# Side-chain replacements in an antibody Fv directed at an HMA domain

The target is a heavy-metal-associated (HMA) domain from a Pseudomonadota protein. The site lies mainly on its helices, with neighbouring strand and loop residues.

Target sequence: MQRYKIEDMTCGHCASTVERAIRGVDPTAAIKVDLGTKEVSVETATNRAAIAEALDAAGYKSLPL

Starting Fv: VH: EVQLVQSGAEVKKPGASVKVSCKASGYISTSNIFHWVRQAPGQGLEWIGGILFGYRLKFYRRKFQGRVTMTADTSTSTVYMELSSLRSEDTAVYYCAREDDDIPYALAYWGQGTLVTVSS VL: DVQVTQSPSSLSASVGDRVTITCRSSQSITDSYGQSKLSWYLHKPGKAPQLLIYEISNRASGVPDRFSGSGSGTDFTLTISSLQPEDFATYYCQQGDSSLFTFGQGTKVEIK

Co-folded model of the target and the binder:
Amino acid sequence: MQRYKIEDMTCGHCASTVERAIRGVDPTAAIKVDLGTKEVSVETATNRAAIAEALDAAGYKSLPL
Amino acid sequence: EVQLVQSGAEVKKPGASVKVSCKASGYISTSNIFHWVRQAPGQGLEWIGGILFGYRLKFYRRKFQGRVTMTADTSTSTVYMELSSLRSEDTAVYYCAREDDDIPYALAYWGQGTLVTVSS
Amino acid sequence: DVQVTQSPSSLSASVGDRVTITCRSSQSITDSYGQSKLSWYLHKPGKAPQLLIYEISNRASGVPDRFSGSGSGTDFTLTISSLQPEDFATYYCQQGDSSLFTFGQGTKVEIK
Repeated sequence: MQRYKIEDMTCGHCASTVERAIRGVDPTAAIKVDLGTKEVSVETATNRAAIAEALDAAGYKSLPL
Repeated sequence: EVQLVQSGAEVKKPGASVKVSCKASGYISTSNIFHWVRQAPGQGLEWIGGILFGYRLKFYRRKFQGRVTMTADTSTSTVYMELSSLRSEDTAVYYCAREDDDIPYALAYWGQGTLVTVSS
Repeated sequence: DVQVTQSPSSLSASVGDRVTITCRSSQSITDSYGQSKLSWYLHKPGKAPQLLIYEISNRASGVPDRFSGSGSGTDFTLTISSLQPEDFATYYCQQGDSSLFTFGQGTKVEIK
């Protein structure tokens, strides 16, 4: 399980864009978003670099936790 | 109010490419997601893909992967869909659509449609 | 690979009738907030599709209250409580789970 801090993920439609970015590289990913902590948890076989690049392509910088 | 105006009808030969434009007016932001949907004669609606307007994120249905390219020009509020290696089965009305900021995953705004005819 | 299947593919009805259209998804379409992203559209020849219902049961702006949506799990329903002349159209359900949209095959509502 991979975890990321995304400081710019401040609202519901931000969360939906984050989810779409991740599922763009792994359609089967299990994703849990916490807007209070600005964290996303991802169950995926995809490496961290590909997830981080997908988030960046959507305009979201991420910090692996 | 949000309006989407598409480019005019196109007639193409098999093997060619077509590029359809969709100009937005009214409220728009870099966080908006535009989609392309088509309807072939006698068929239902078919989702092609989507693009995040102000960034690099794009989503294509696997069937179109490798033949479709979606781009955006933020300075003109215009999105484009290019479909290459056209076949007669690609004859359809092509719609652009946009999500509302507060209603993700639904297509709240639609263009008028662009008929693309692929014939010998 | 979420598919949505509509039933029936067509129906005939009279003005004033109650019309029910169903949509079934091949798997759950619940997002990370516990909401199902299931929408309904009306489409007439020569016109753009029109969003009617989003998130199962919410009417889009300007949509009359005779249109309602319901459902849970994988089974969803659009109801038109009293069919009007302008309601003869083709109706589509659409799932919007995350990265791919899928439309149902459509339900044509024709005048009897």

Residues are numbered sequentially along each chain, with HC and LC marking the antibody's heavy and light chains. All structures and binding outcomes are computer predictions, not measurements. Each candidate is made from and compared with the parent, the best design so far.

## LC Ser98 to Trp

LC Ser98, in CDR-L3, rests against target Arg23. With Trp, computed binding is about the same. The indole reaches target Glu19 as well as Arg23, and LC Tyr33 meets target Val33, but the added contact brings no evident benefit.

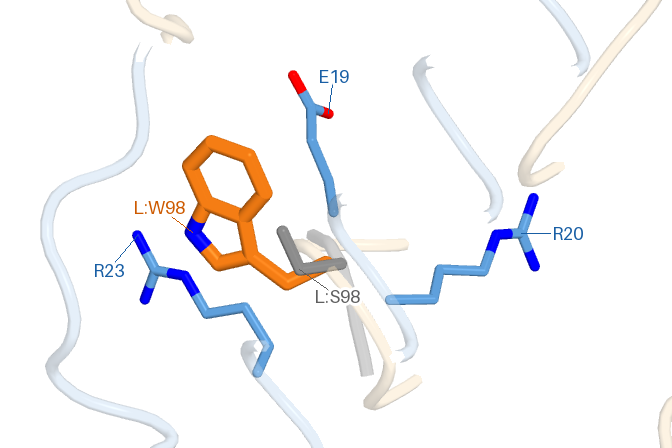
LC Ser98 to Trp near target Glu19, Arg20 and Arg23, with the old side chain gray, the new one orange and target residues blue. The close-ups each come from a single predicted structure, whose polar contacts are dashed; only those that persist from model to model count as bonds in the text.

## HC Tyr55 to Phe

HC Tyr55, in CDR-H2, lies against target Ala58 and Gly59. The predicted effect of Phe is neutral. The ring keeps these contacts, suggesting that the hydroxyl is dispensable.

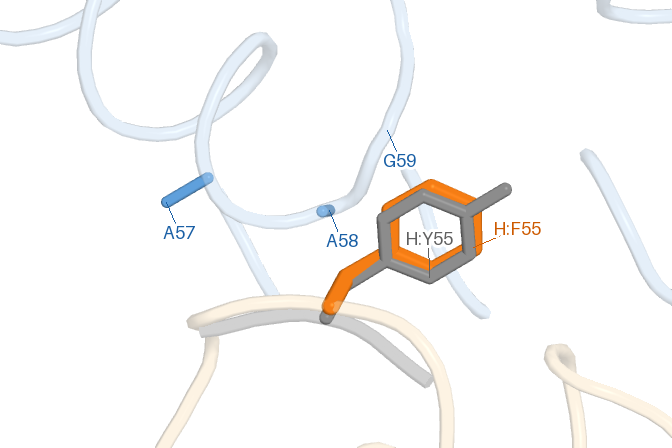
HC Tyr55 to Phe beside target Ala57, Ala58 and Gly59.

## HC Glu99 to Ile and HC Tyr105 to Phe

In CDR-H3, HC Glu99 forms a salt bridge with target Arg20, while HC Tyr105 touches target Ser16 and Arg20. With Ile and Phe respectively, the candidate is predicted to bind worse. The pose changes, placing Ile against target Ala49 and Glu53, and Phe against target Glu53 and Asp56. Losing the salt bridge may unseat the antibody, although neither replacement is isolated.

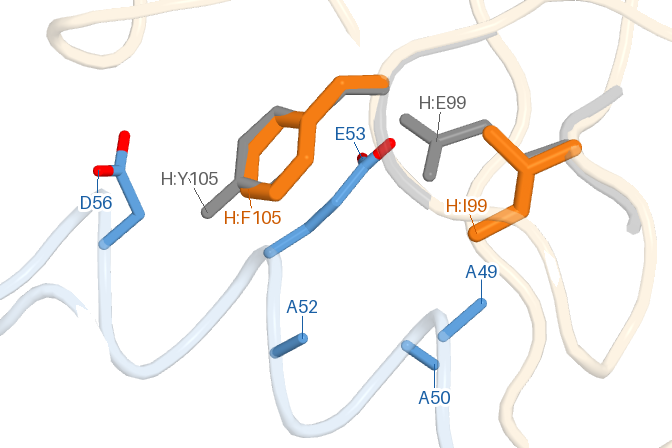
HC Glu99 to Ile and HC Tyr105 to Phe near target Ala49, Glu53 and Asp56, with the parent superimposed on the candidate's pose.

## HC Leu57 to Tyr

HC Leu57, in CDR-H2, contacts target Ala21 and Ala58 and shares a backbone hydrogen bond with target Ala57. Computed binding goes down with Tyr. It keeps these interactions and hydrogen-bonds to the target Arg20 backbone, but HC Ile33 and HC Phe59 lose contact with that arginine, and HC Ser31 loses its hydrogen bond to target His13. Accommodating the hydroxyl may disturb its surroundings.

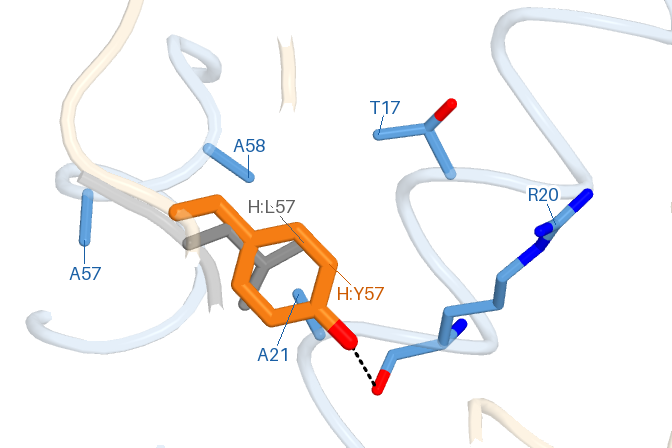
HC Leu57 to Tyr among target Arg20, Ala21, Ala57 and Ala58.

## HC Asp101 to Glu and LC Ser32 to Thr

HC Asp101 (CDR-H3) grazes target His13, and LC Ser32 (CDR-L1) grazes target Ile31. Together, Glu and Thr leave predicted binding essentially unchanged. The longer Glu settles against target His13, while Thr only skims target Ile31 and Lys32.

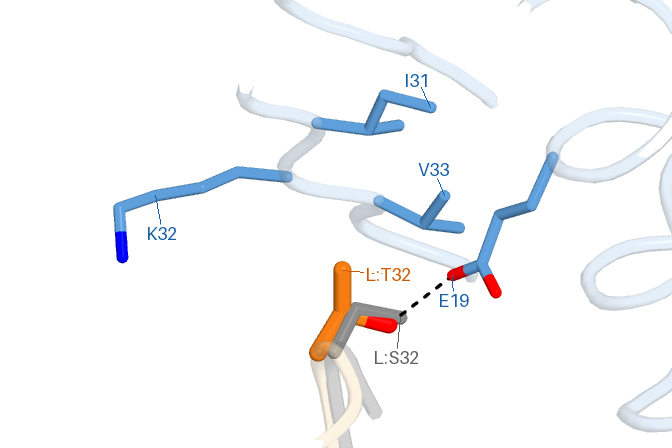
LC Ser32 to Thr near target Glu19, Ile31, Lys32 and Val33.

## LC Ser98 to Gly

Gly removes the LC Ser98 side chain that meets target Arg23. Computed binding holds steady. That contact becomes marginal, while LC Tyr33 picks up target Val33, so the serine probably contributes little.

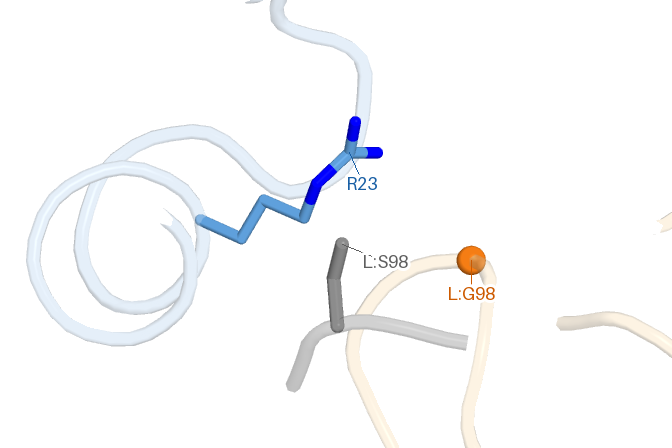
LC Ser98 to Gly beside target Arg23, with the parent superimposed on the candidate's pose.

## LC Ser98 to Asp

Asp puts a negative charge where LC Ser98 touches target Arg23. The candidate is predicted to bind about as well as the parent. Asp only brushes the arginine, forming no salt bridge, and HC Phe59 loses contact with target Arg20. Nearby opposite charges do not necessarily pair.

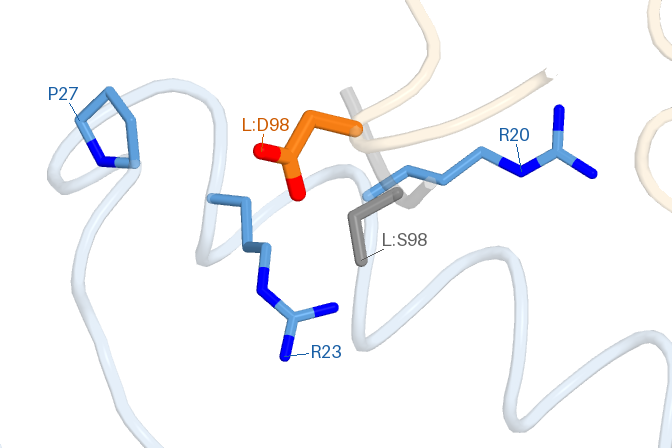
LC Ser98 to Asp near target Arg20, Arg23 and Pro27.

## HC Ile33 to Tyr

HC Ile33, in CDR-H1, leans on target Arg20. Tyr makes no appreciable difference to computed binding. It retains that contact and hydrogen-bonds to target Thr17, a gain perhaps offset by the cost of stripping water from the hydroxyl.

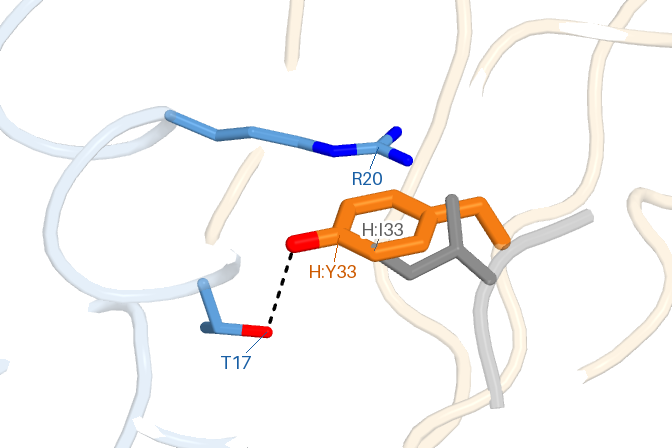
HC Ile33 to Tyr beside target Thr17 and Arg20.

## LC Ser99 to Gly

LC Ser99, in CDR-L3, sits against target Arg23. Predicted binding stays level with Gly. Only a faint contact with target Arg20 remains at this position, and HC Phe59 parts from that arginine, suggesting that the lost contacts matter little.

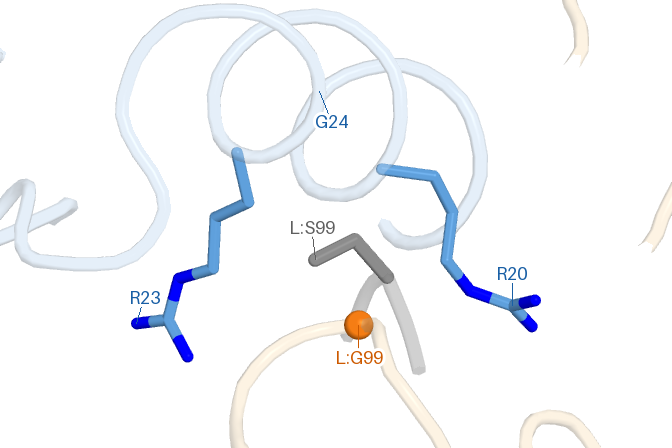
LC Ser99 to Gly near target Arg20, Arg23 and Gly24.

## LC Ser99 to Pro

The same LC Ser99, touching target Arg23, becomes Pro. Computed binding goes up, and this candidate becomes the parent. Pro also touches target Arg23, so contacts do not explain the gain. Its ring may hold the loop in a favourable shape.

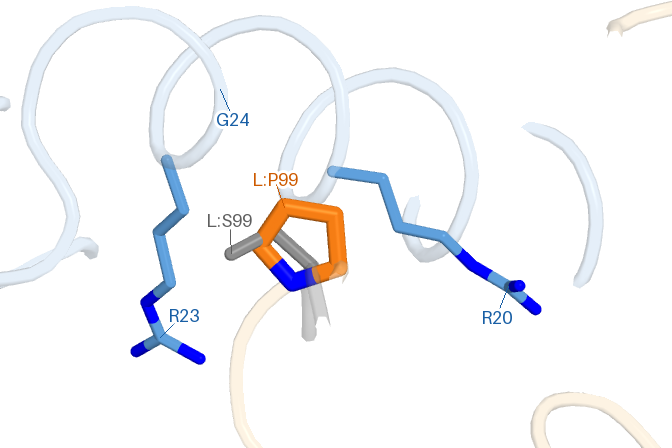
LC Ser99 to Pro near target Arg20, Arg23 and Gly24.

## HC Pro104 to Asp

HC Pro104, in CDR-H3, abuts target Ser16. The predicted effect of Asp is positive, and the replacement is carried forward. Asp hydrogen-bonds to target His13 and Ser16 and forms a salt bridge with target Arg20. HC Tyr105 trades its contact with that serine for a hydrogen bond to the arginine. A carboxylate probably complements this polar, positive patch better than a nonpolar ring.

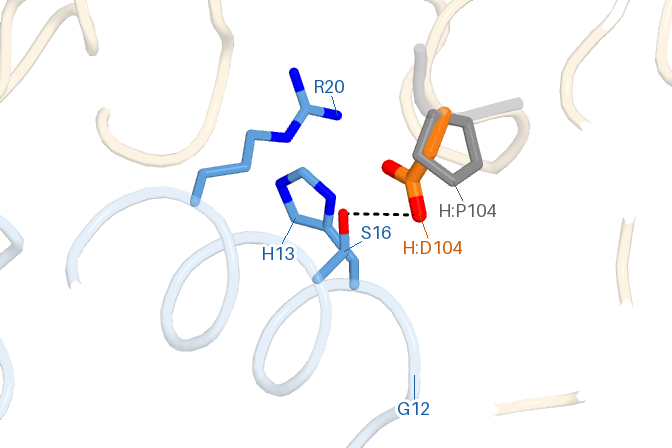
HC Pro104 to Asp among target Gly12, His13, Ser16 and Arg20.

## HC Leu57 to Phe

Phe replaces HC Leu57 against target Ala21 and Ala58. Computed binding scarcely moves, and the parent stays. The ring keeps these contacts and the backbone bond to target Ala57, and also reaches target Arg20. This tolerance points to the hydroxyl as Tyr's earlier liability, although the parents differ.

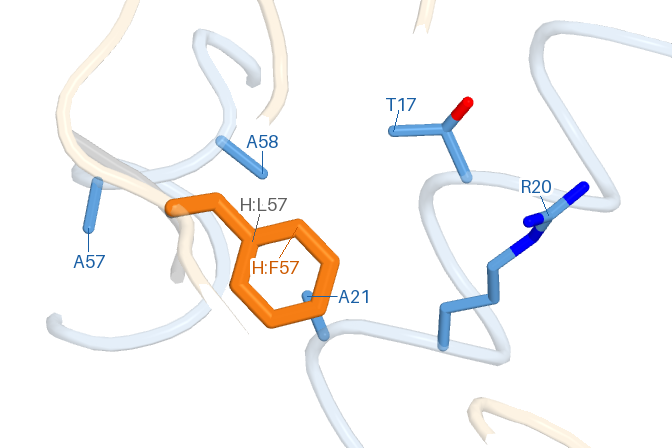
HC Leu57 to Phe among target Arg20, Ala21, Ala57 and Ala58.

## HC Glu99 to Tyr

HC Glu99, salt-bridged to target Arg20, becomes Tyr. The candidate is predicted to bind far worse. No reliable pose emerges, so new contacts cannot be assigned. Together with the Ile-containing candidate, this suggests that the position needs its negative charge.

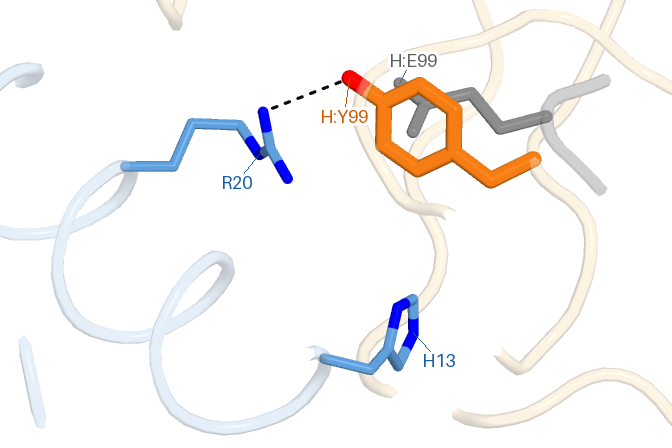
HC Glu99 to Tyr with target His13 and Arg20.

## HC Tyr105 to Glu

HC Tyr105 lies against target Arg20 and hydrogen-bonds to it. With Glu, computed binding goes down sharply. Glu keeps contact and forms a salt bridge with the arginine, while LC Pro99 loses touch with it. The aromatic surface may matter more than added charge, and another acid could repel HC Glu99 and HC Asp104.

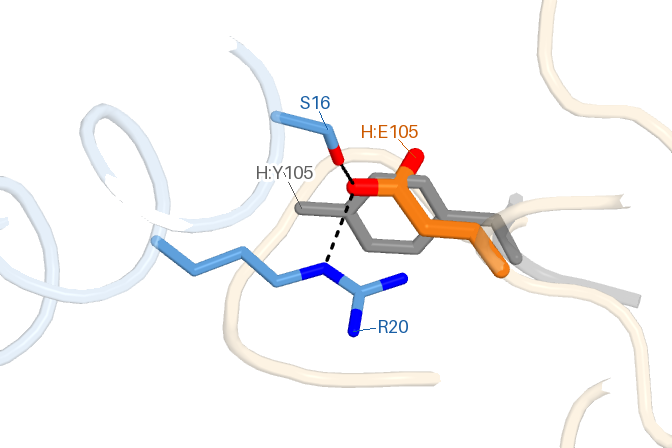
HC Tyr105 to Glu beside target Ser16 and Arg20.

## HC Arg56 to Met

HC Arg56, in CDR-H2, forms salt bridges with target Glu53 and Asp56 and meets target Ala57 through packing and a backbone hydrogen bond. Met has a negative predicted effect. It preserves the alanine interactions, and HC Phe59 gains target Gly24, so the missing salt bridges are the likely cause.

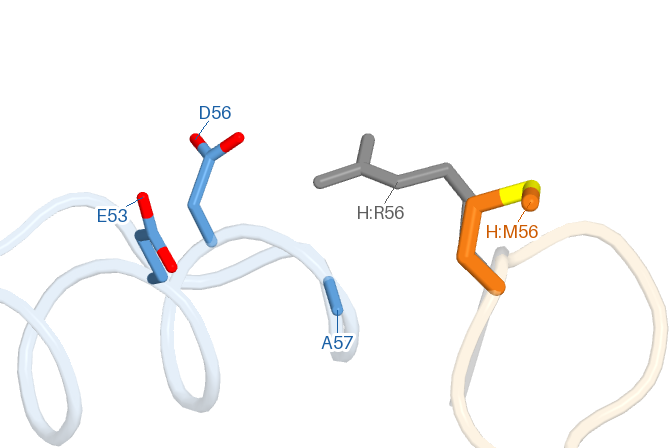
HC Arg56 to Met beside target Glu53, Asp56 and Ala57.

## HC Ile33 to Phe and HC Leu57 to Phe

HC Ile33 touches target Arg20, and HC Leu57 touches target Ala21 and Ala58. With Phe at both, the candidate is predicted to bind better and becomes the parent. HC Phe33 spans target His13, Thr17 and Arg20, while HC Phe57 adds that arginine to the leucine's contacts. Because HC Phe57 alone is neutral, the gain probably reflects the broader packing of HC Phe33, either by itself or together with the other ring.

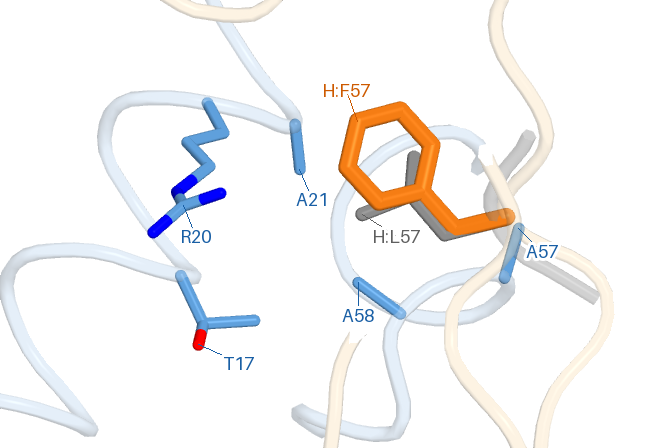
HC Leu57 to Phe among target Thr17, Arg20, Ala21, Ala57 and Ala58.

## LC Pro99 to Glu

LC Pro99 now rests on target Arg20, Arg23 and Gly24. Replacing it with Glu lowers computed binding. Glu touches and salt-bridges target Arg20 but gives up the other contacts. HC Phe33 loses target His13 and Thr17, and HC Asp104 loses its bond to the histidine, which instead bonds to HC Ser31 and HC Asp101. Lost loop rigidity or crowded negative charge may drive this rearrangement.

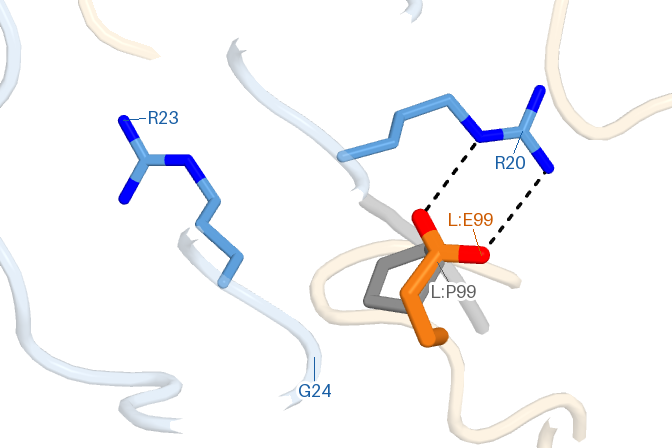
LC Pro99 to Glu near target Arg20, Arg23 and Gly24.

## The final design

The best design combines LC Ser99 to Pro, HC Pro104 to Asp, HC Ile33 to Phe and HC Leu57 to Phe. It is predicted to bind far better than the starting Fv, with a confidently modelled interface.

Final Fv: VH: EVQLVQSGAEVKKPGASVKVSCKASGYISTSNFFHWVRQAPGQGLEWIGGILFGYRFKFYRRKFQGRVTMTADTSTSTVYMELSSLRSEDTAVYYCAREDDDIDYALAYWGQGTLVTVSS VL: DVQVTQSPSSLSASVGDRVTITCRSSQSITDSYGQSKLSWYLHKPGKAPQLLIYEISNRASGVPDRFSGSGSGTDFTLTISSLQPEDFATYYCQQGDSPLFTFGQGTKVEIK

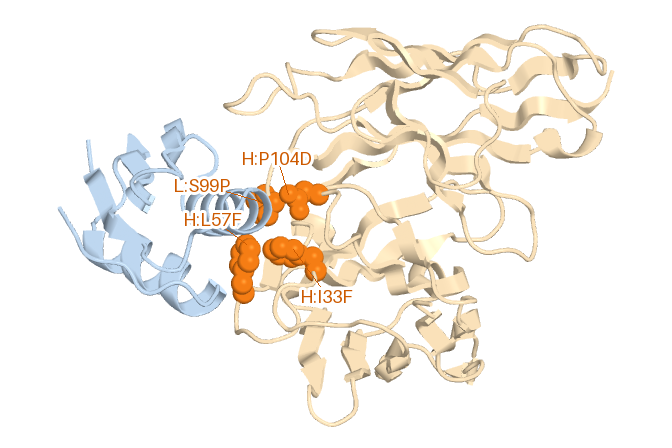
The final complex, with the target pale blue, the binder pale orange and side chains that differ from the start as orange spheres.

## What this target wants from a binder

The predictions favour surrounding target Arg20 with both acids and rings. HC Glu99 and HC Asp104 supply the charge, with the latter also bonding to target His13 and Ser16. HC Tyr105 and the pairing of HC Phe33 with HC Phe57 supply aromatic surface, and Pro is preferred at LC 99. Across the site, the predictions favour a positive residue at HC 56 facing target Glu53 and Asp56, and nonpolar Leu or Phe at HC 57 against target Ala21 and Ala58.

LC 98 tolerates varied side chains without predicted gain, and HC 55 accepts Tyr or Phe. The predictions disfavour removing the charge at HC 56 or HC 99, placing Tyr at HC 57, and introducing Glu at HC 105 or LC 99, even though each such Glu forms a salt bridge with target Arg20.